# Designing a nanobody against a DUF1871 family protein

The target is a DUF1871 family protein from Streptomyces globisporus.

Target sequence: MRTGTGLTEKNLRRLLNEWDPIGVADDVPDEYDCMLAPLLGRLRRGADQAEIADFLRTELVEHFGLTPVPSQPEAMAGRLVALKAEDA

Starting nanobody, numbered sequentially along its chain: QVQLQESGGGLVQAGGSLRLSCAASGRTFNILSMGWFRQAPGTEREFVAAIVVESGRTYYADSVKGRFTISIDKAKNTVYLQMNSLKPEDTAVYYCAARVQLGVFKKEDYWGQGTQVTVSS

Predicted starting complex, target first:
Amino acid sequence: MRTGTGLTEKNLRRLLNEWDPIGVADDVPDEYDCMLAPLLGRLRRGADQAEIADFLRTELVEHFGLTPVPSQPEAMAGRLVALKAEDA
Amino acid sequence: QVQLQESGGGLVQAGGSLRLSCAASGRTFNILSMGWFRQAPGTEREFVAAIVVESGRTYYADSVKGRFTISIDKAKNTVYLQMNSLKPEDTAVYYCAARVQLGVFKKEDYWGQGTQVTVSS
Repeated sequence: MRTGTGLTEKNLRRLLNEWDPIGVADDVPDEYDCMLAPLLGRLRRGADQAEIADFLRTELVEHFGLTPVPSQPEAMAGRLVALKAEDA
Repeated sequence: QVQLQESGGGLVQAGGSLRLSCAASGRTFNILSMGWFRQAPGTEREFVAAIVVESGRTYYADSVKGRFTISIDKAKNTVYLQMNSLKPEDTAVYYCAARVQLGVFKKEDYWGQGTQVTVSS
């Protein structure tokens, strides 16, 4: 059994869907699943908040076609780093 | 803080077409997405289609894909649902919805009052 009540695919998907920068997560709950593996890998190797924020910003612009300001990827990155810290 | 007004429902023969409109008013700056849901008697409300306001990306339920098209006129804050090849099972009250961003992790949904679509065989 995998430990880590903080940093799991399930918890990461839940947080991404709560963040929901597109506004469709309740109806398209797998829309952000493309980010699961990249985020897990980065967080597990110790990426800091700035690196996570840069990844999120790039995804918002290039993958989802959004401007990043309303979604505040820095705040989301902080939440993700905090989720990883719960594993410790 | 957002009001939604649907129009365009009615009675149509199977195989026919209808176009629904939904005009949003009020504090529309923070609308992330708009969409259509439907509810037939004795069933739960089900997702039909959504459009992301900023990017124009669209999403459809499998049951309507290829037959329905959602679009938006951003200048009028109005979303449309073009319904082609209508079937009796498309009969429902159609609701417009808007999802509004209140904070980074806080959303709020607004709903119209609904418009009846009836497809006769």

Every structure and outcome here is computed rather than measured, so even a believable effect on binding remains a prediction.

## Candidate 1

Problem: In the binder, CDR1's Ser33 hydrogen-bonds to the backbone of target Gly23. CDR2's Tyr59 lies against target Val24, Val28 and Glu31, hydrogen-bonding to the glutamate. What follows from changing serine 33 to tyrosine and tyrosine 59 to proline?

Solution: The candidate ranks far worse than the starting design, with no reliable binding pose. Tyrosine may crowd position 33, while proline removes the ring and hydroxyl at 59 and constrains the backbone. Either could be responsible.

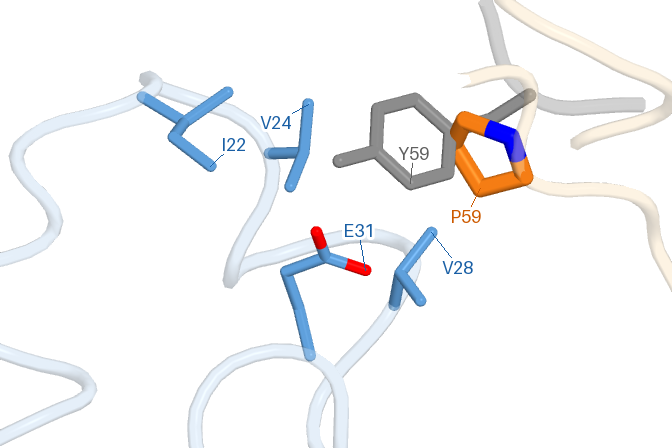
Tyrosine 59 to proline near target Ile22, Val24, Val28 and Glu31, with the old side chain gray, the new one orange and target residues blue. Here and below, any dashes link polar atoms that lie close in one sampled model; the description keeps to bonds found in a majority of the models.

## Candidate 2

Problem: Binder Arg57, in CDR2, forms a salt bridge with target Glu31 and a hydrogen bond to the His63 backbone. Binder Arg99, in CDR3, pairs with target Asp20 and Asp26 and touches Gly23. How do arginine 57 to asparagine and arginine 99 to asparagine fare together?

Solution: They rank far lower, and the complex cannot be placed with confidence. Short, neutral side chains probably serve this acidic surface poorly, though the effects of the two replacements cannot be separated.

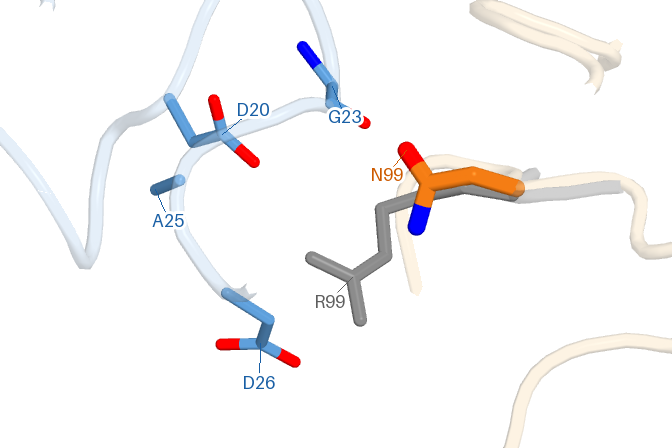
Arginine 99 to asparagine, overlaid on the earlier pose, with target Asp20, Gly23, Ala25 and Asp26.

## Candidate 3

Problem: The binder's Lys107, in CDR3, hydrogen-bonds to the backbone of target Trp19 and rests against Asp20. What does lysine 107 to leucine do?

Solution: This replacement alone ranks far worse and leaves the pose uncertain. Leucine's side chain cannot donate a hydrogen bond, which likely matters among backbone oxygens and an aspartate.

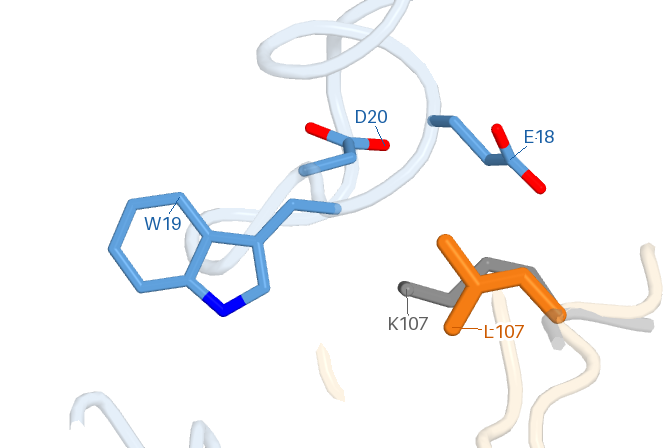
Lysine 107 to leucine, overlaid on the earlier pose, with target Glu18, Trp19 and Asp20.

## Candidate 4

Problem: With binder Lys107 again meeting target Trp19 and Asp20, what about lysine 107 to histidine?

Solution: The ranking is about the same, and lysine stays. His107 touches target Asp20 and hydrogen-bonds to its backbone, while binder Ser33 settles against target Gly23. Since histidine is usually neutral, hydrogen bonding seems to matter more here than a full positive charge.

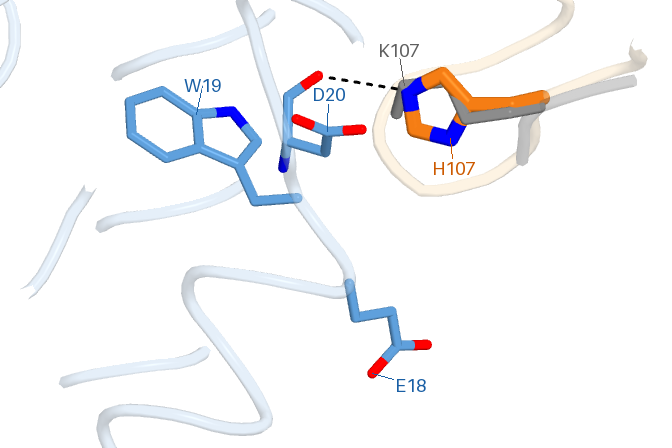
Lysine 107 to histidine beside target Glu18, Trp19 and Asp20.

## Candidate 5

Problem: Binder Arg57 makes polar links to target Glu31 and the His63 backbone. How does arginine 57 to leucine compare?

Solution: It ranks about level with the starting design, which remains the best design so far. Leu57 gives up those links and leans on target Phe64. Nonpolar contact may offset the loss, so this salt bridge appears dispensable.

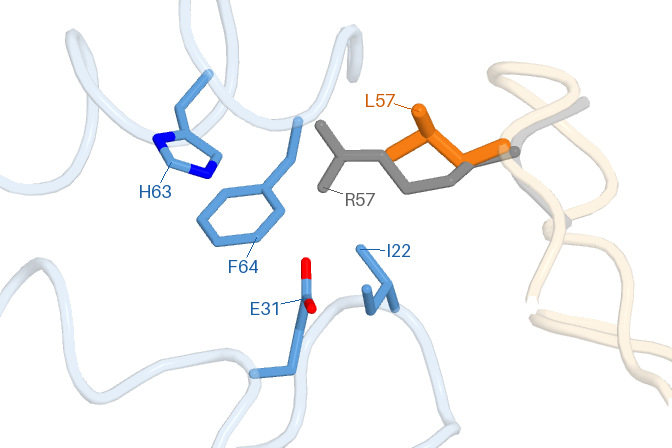
Arginine 57 to leucine among target Ile22, Glu31, His63 and Phe64.

## Candidate 6

Problem: The binder's Glu54, in CDR2, lies along target Leu66 and Thr67, hydrogen-bonding to the threonine's backbone and side chain. What comes of glutamate 54 to valine?

Solution: The design ranks worse. Val54 keeps only the contact with target Leu66. The likely cost is the hydrogen bonding to Thr67, which a short hydrocarbon side chain cannot supply.

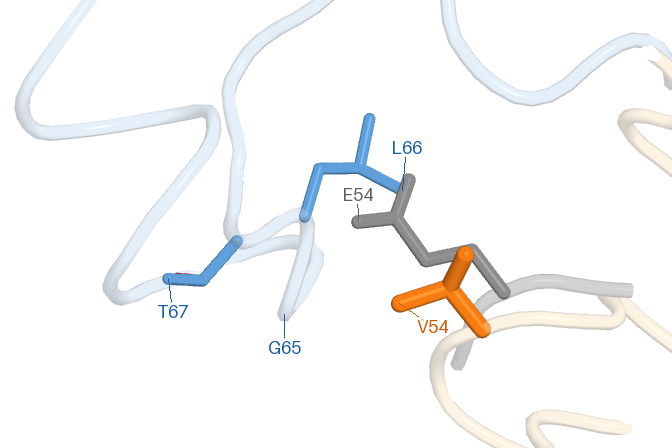
Glutamate 54 to valine beside target Gly65, Leu66 and Thr67.

## Candidate 7

Problem: In the binder, CDR2's Ser55 touches target Gly65, and CDR3's Gln101 hydrogen-bonds to the backbone of target Pro70. Where do serine 55 to glycine and glutamine 101 to arginine leave the design?

Solution: It ranks higher and becomes the best design so far. Gly55 has no lasting target contact, and Arg101 lies against target Pro70. The backbone of target Glu18 gains a hydrogen bond from binder Lys107, while binder Phe105 loses touch with that glutamate. Glycine may ease the CDR2 turn, and arginine may suit the acidic target, but neither can be credited alone.

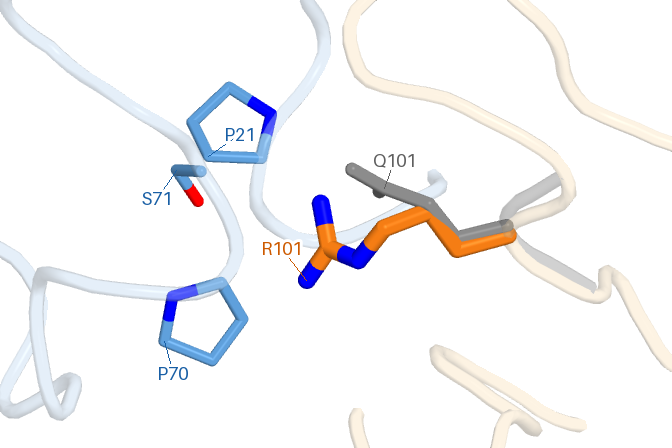
Glutamine 101 to arginine near target Pro21, Pro70 and Ser71.

## Candidate 8

Problem: In CDR3, binder Arg101 rests on target Pro70 and binder Val104 on target Gln72. What is the effect of arginine 101 to valine with valine 104 to methionine?

Solution: The pair ranks far below the best design so far and yields no dependable pose. Lost reach and charge at 101, or added length at 104, could unsettle the loop.

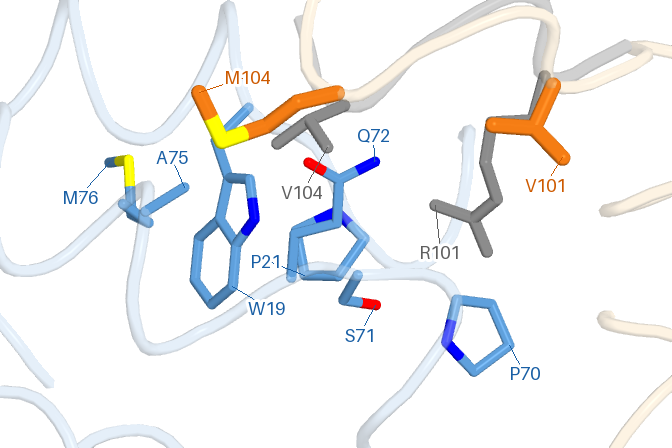
Arginine 101 to valine and valine 104 to methionine, with target residues including Trp19, Pro70, Gln72 and Met76.

## Candidate 9

Problem: Binder Glu54 still touches target Leu66 and hydrogen-bonds to Thr67. How does glutamate 54 to leucine fare?

Solution: It ranks lower. Leu54 retains target Leu66 but loses Thr67. CDR3 contacts shift too: binder Arg101 leaves target Pro70 for the Trp19 and Asp20 backbones, binder Lys107 loses its backbone hydrogen bonds, and binder Arg99 gains target Asp27. As with valine, nonpolar contact apparently cannot replace the bonds to Thr67.

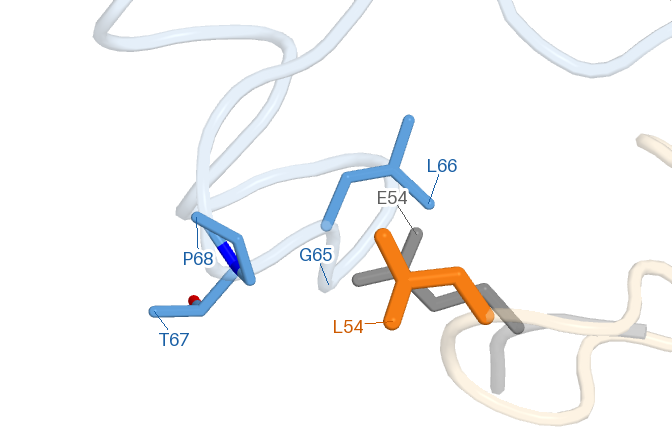
Glutamate 54 to leucine along target Gly65, Leu66, Thr67 and Pro68.

## Candidate 10

Problem: Binder Glu54 bonds to target Thr67, and binder Arg57 to target Glu31 and His63. What happens with glutamate 54 to aspartate and arginine 57 to histidine?

Solution: A worse ranking results. Asp54 touches only target Leu66, and His57 only target Phe64. Leucine made a similar trade at 57 without harm, so suspicion falls on aspartate, which keeps the charge but seems too short to reach Thr67. The pairing leaves this unproven.

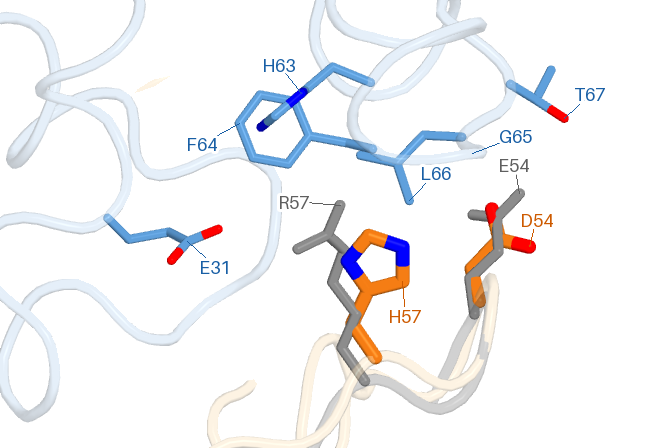
Glutamate 54 to aspartate and arginine 57 to histidine, with target residues including Glu31, His63, Phe64, Leu66 and Thr67.

## Candidate 11

Problem: The binder's Asp109, in CDR3, sits close to the likewise negative target Asp26. What does aspartate 109 to serine bring?

Solution: The candidate ranks better and is carried forward. Ser109 only grazes target Asp26, and relief of charge repulsion is the likely benefit. Binder Arg99 also lies less closely against Asp26 and gains a salt bridge to target Asp27, while binder Arg101 hydrogen-bonds to the target's Pro21 backbone.

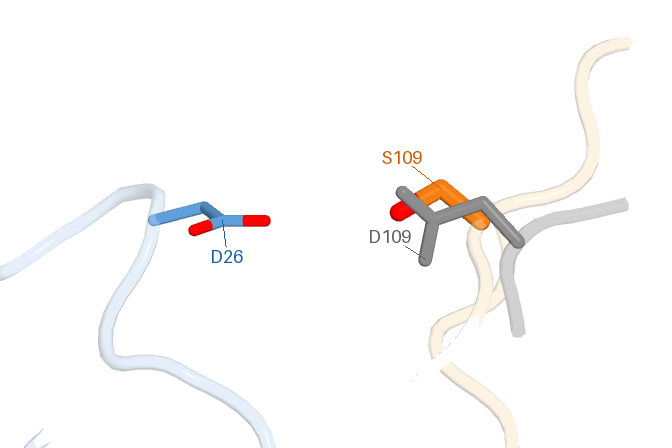
Aspartate 109 to serine beside target Asp26.

## Candidate 12

Problem: Binder Tyr59 covers target Ile22, Val24 and Val28 and bonds to Glu31. Binder Phe105, in CDR3, nestles against target Trp19, Met76 and Arg79. How do tyrosine 59 to asparagine and phenylalanine 105 to glutamine compare?

Solution: They rank far worse, with no trustworthy pose. Smaller polar side chains probably cannot cover these largely nonpolar patches as the rings do, though each replacement's share is unknown.

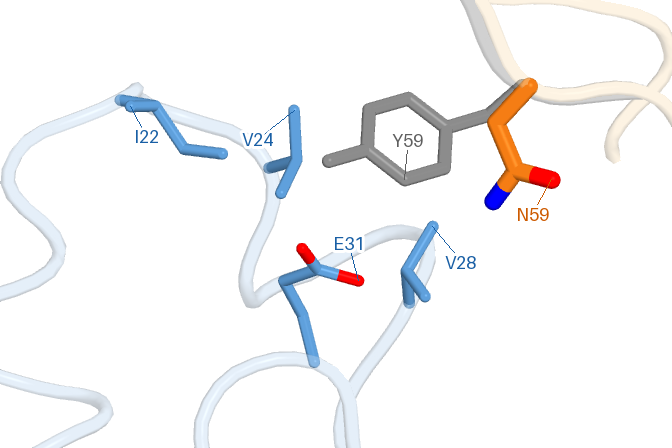
Tyrosine 59 to asparagine, overlaid on the earlier pose, with target Ile22, Val24, Val28 and Glu31.

## Candidate 13

Problem: In the binder, CDR1's Phe29 makes no consistent target contact, and CDR2's Val52 touches target Ile22. What follows from phenylalanine 29 to serine and valine 52 to serine?

Solution: Together they rank higher, giving a new best design so far. Ser29 stays clear of the target, and Ser52 just brushes target Ile22 and Leu66. Binder Glu54 and Arg57 gain close contact with target Thr67 and Phe64 respectively, while binder Arg101 loses its bond to target Pro21. A smaller residue at 52 may let CDR2 settle closer, but an indirect effect from 29 is also possible.

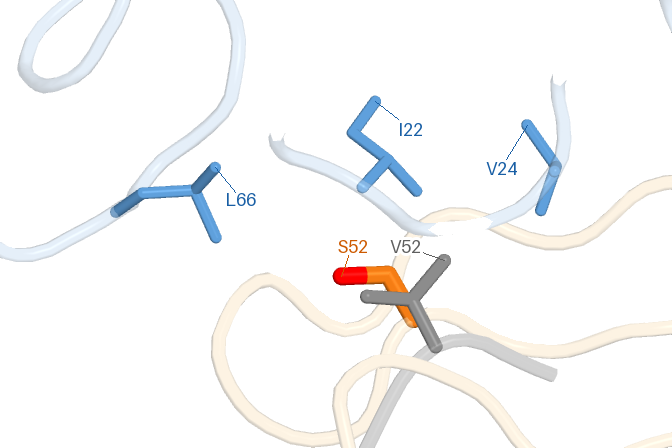
Valine 52 to serine near target Ile22, Val24 and Leu66.

## Candidate 14

Problem: Binder Gly55 skims target Phe64, Gly65 and Leu66. What comes of glycine 55 to leucine?

Solution: The design ranks far lower. Leu55 presses against those residues and target Ile22, and binder Arg99 gains a salt bridge to target Asp26, but binder Arg57 loses target His63 and Phe64. The bulk probably displaces that neighbor or strains the turn, so added contact need not help.

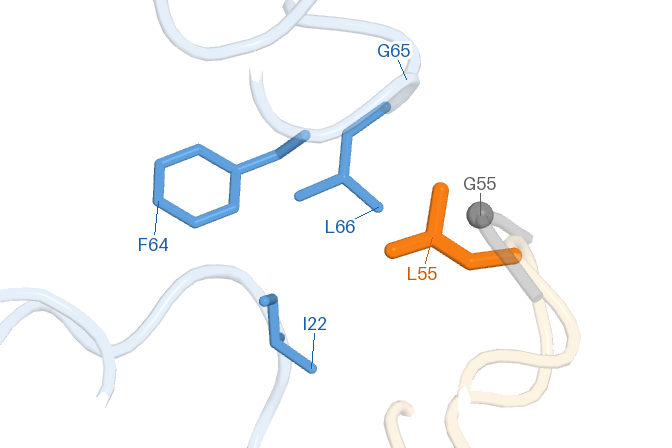
Glycine 55 to leucine among target Ile22, Phe64, Gly65 and Leu66.

## Candidate 15

Problem: Binder Arg101 now touches target Pro70 and hydrogen-bonds to Ser71. How does arginine 101 to histidine fare?

Solution: It ranks worse. His101 stays on target Pro70 and bonds to its backbone instead of Ser71. Binder Val104 and Phe105 gain contacts with target Ser71 and Glu18 respectively, but binder Lys107 loses a salt bridge to target Asp20, and binder Arg99 switches from target Asp27 to Asp26. Arginine's length and charge may suit this site better, though the mixed changes give no clear cause.

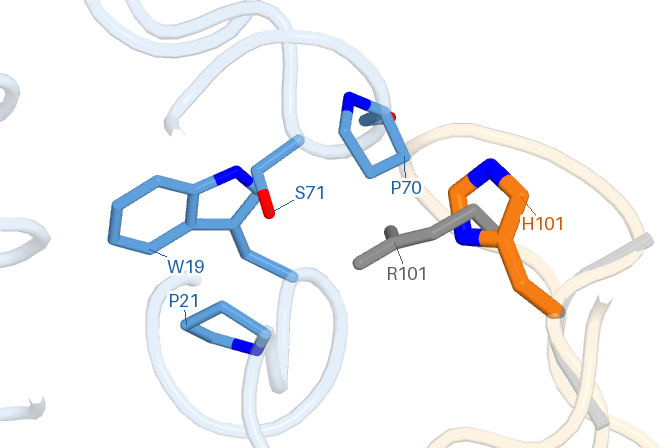
Arginine 101 to histidine near target Trp19, Pro21, Pro70 and Ser71.

## Candidate 16

Problem: Binder Arg99 lies against target Gly23 and pairs with Asp27. What does arginine 99 to lysine do?

Solution: Lysine ranks better and joins the best design so far. It keeps the contact with target Gly23 and pairs with Asp26 instead. Binder Lys107 trades its salt bridge with target Asp20 for a hydrogen bond to the Trp19 backbone. The slimmer cation may fit more easily. Pairing with Asp26 cannot be the whole explanation, since lower-ranking candidates have it too.

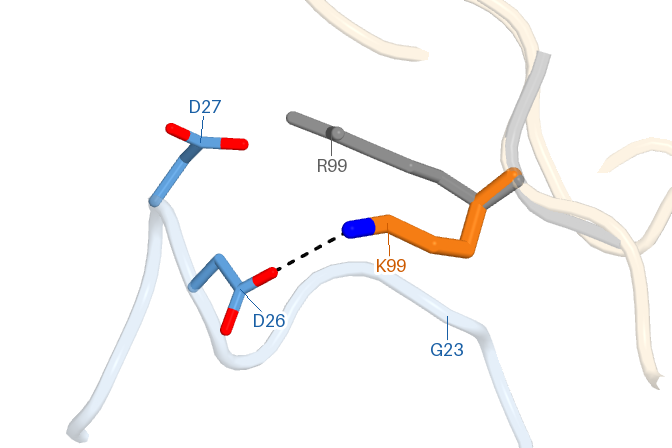
Arginine 99 to lysine beside target Gly23, Asp26 and Asp27.

## Candidate 17

Problem: Binder Val104 rests against target Gln72. What is the effect of valine 104 to tyrosine?

Solution: The replacement ranks lower. Tyr104 spreads over target Val69, Ser71 and Gln72 and hydrogen-bonds to Ser71. These added contacts do not explain the decline, though the loop may simply prefer a compact residue.

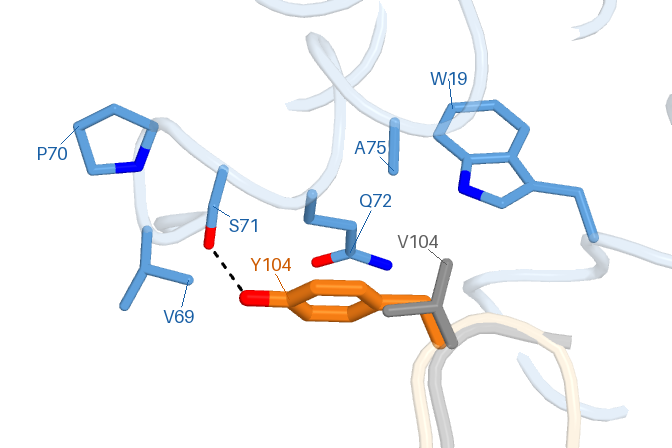
Valine 104 to tyrosine, with target residues including Val69, Ser71, Gln72 and Ala75.

## Candidate 18

Problem: Binder Tyr59 lies over target Val24 and Val28 and hydrogen-bonds to Glu31. How does tyrosine 59 to glutamate compare?

Solution: It ranks far worse. Glu59 still touches target Val28 and Glu31 but loses Val24 and the hydrogen bond, and brings a negative charge next to Glu31. Target Ile22 also exchanges contact with binder Leu32 for binder Ser52. Repulsion and loss of the ring probably both contribute, consistent with the earlier candidates lacking this tyrosine.

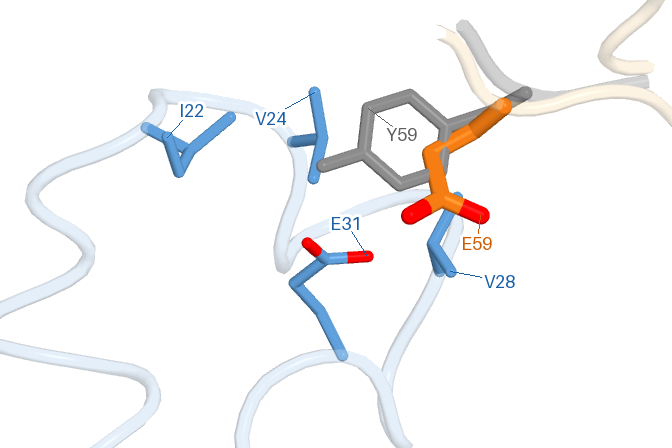
Tyrosine 59 to glutamate near target Ile22, Val24, Val28 and Glu31.

## What the target wants from a binder

The best design overall is candidate 16, which ranks far higher than the start and has a confidently predicted interface. It carries phenylalanine 29 to serine, valine 52 to serine, serine 55 to glycine, arginine 99 to lysine, glutamine 101 to arginine and aspartate 109 to serine.

Final sequence: QVQLQESGGGLVQAGGSLRLSCAASGRTSNILSMGWFRQAPGTEREFVAAISVEGGRTYYADSVKGRFTISIDKAKNTVYLQMNSLKPEDTAVYYCAAKVRLGVFKKESYWGQGTQVTVSS

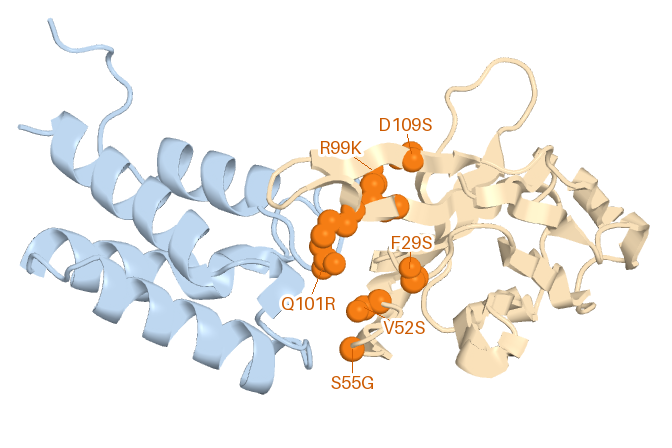
The whole final complex, with the target pale blue, the binder pale orange and side chains that differ from the start as orange spheres.

Along the target's acidic stretch from Glu18 to Asp27, the predictions favor lysine at binder position 99, a hydrogen-bond donor such as lysine or histidine at 107, and neutral serine at 109. Near target Pro70 and Gln72, they prefer arginine at binder position 101 and compact valine at 104.

In CDR2, they favor Tyr59 for the target's Val24, Val28 and Glu31, and Glu54 for its reach to target Thr67. Small residues suit binder positions 52 and 55, although each arrived with another replacement. Position 57 accepts arginine or leucine beside target Phe64.

Other binder contacts persist without being tested alone: Phe105 on target Trp19, Met76 and Arg79, Leu32 and Ser33 at target Gly23, and framework Phe37 and Phe47 at target Asp27.

The predictions weigh against negative charge facing target Asp26 or Glu31, nonpolar side chains at binder positions 54 and 107, and added bulk at 55 or 104, even when it brings more contact.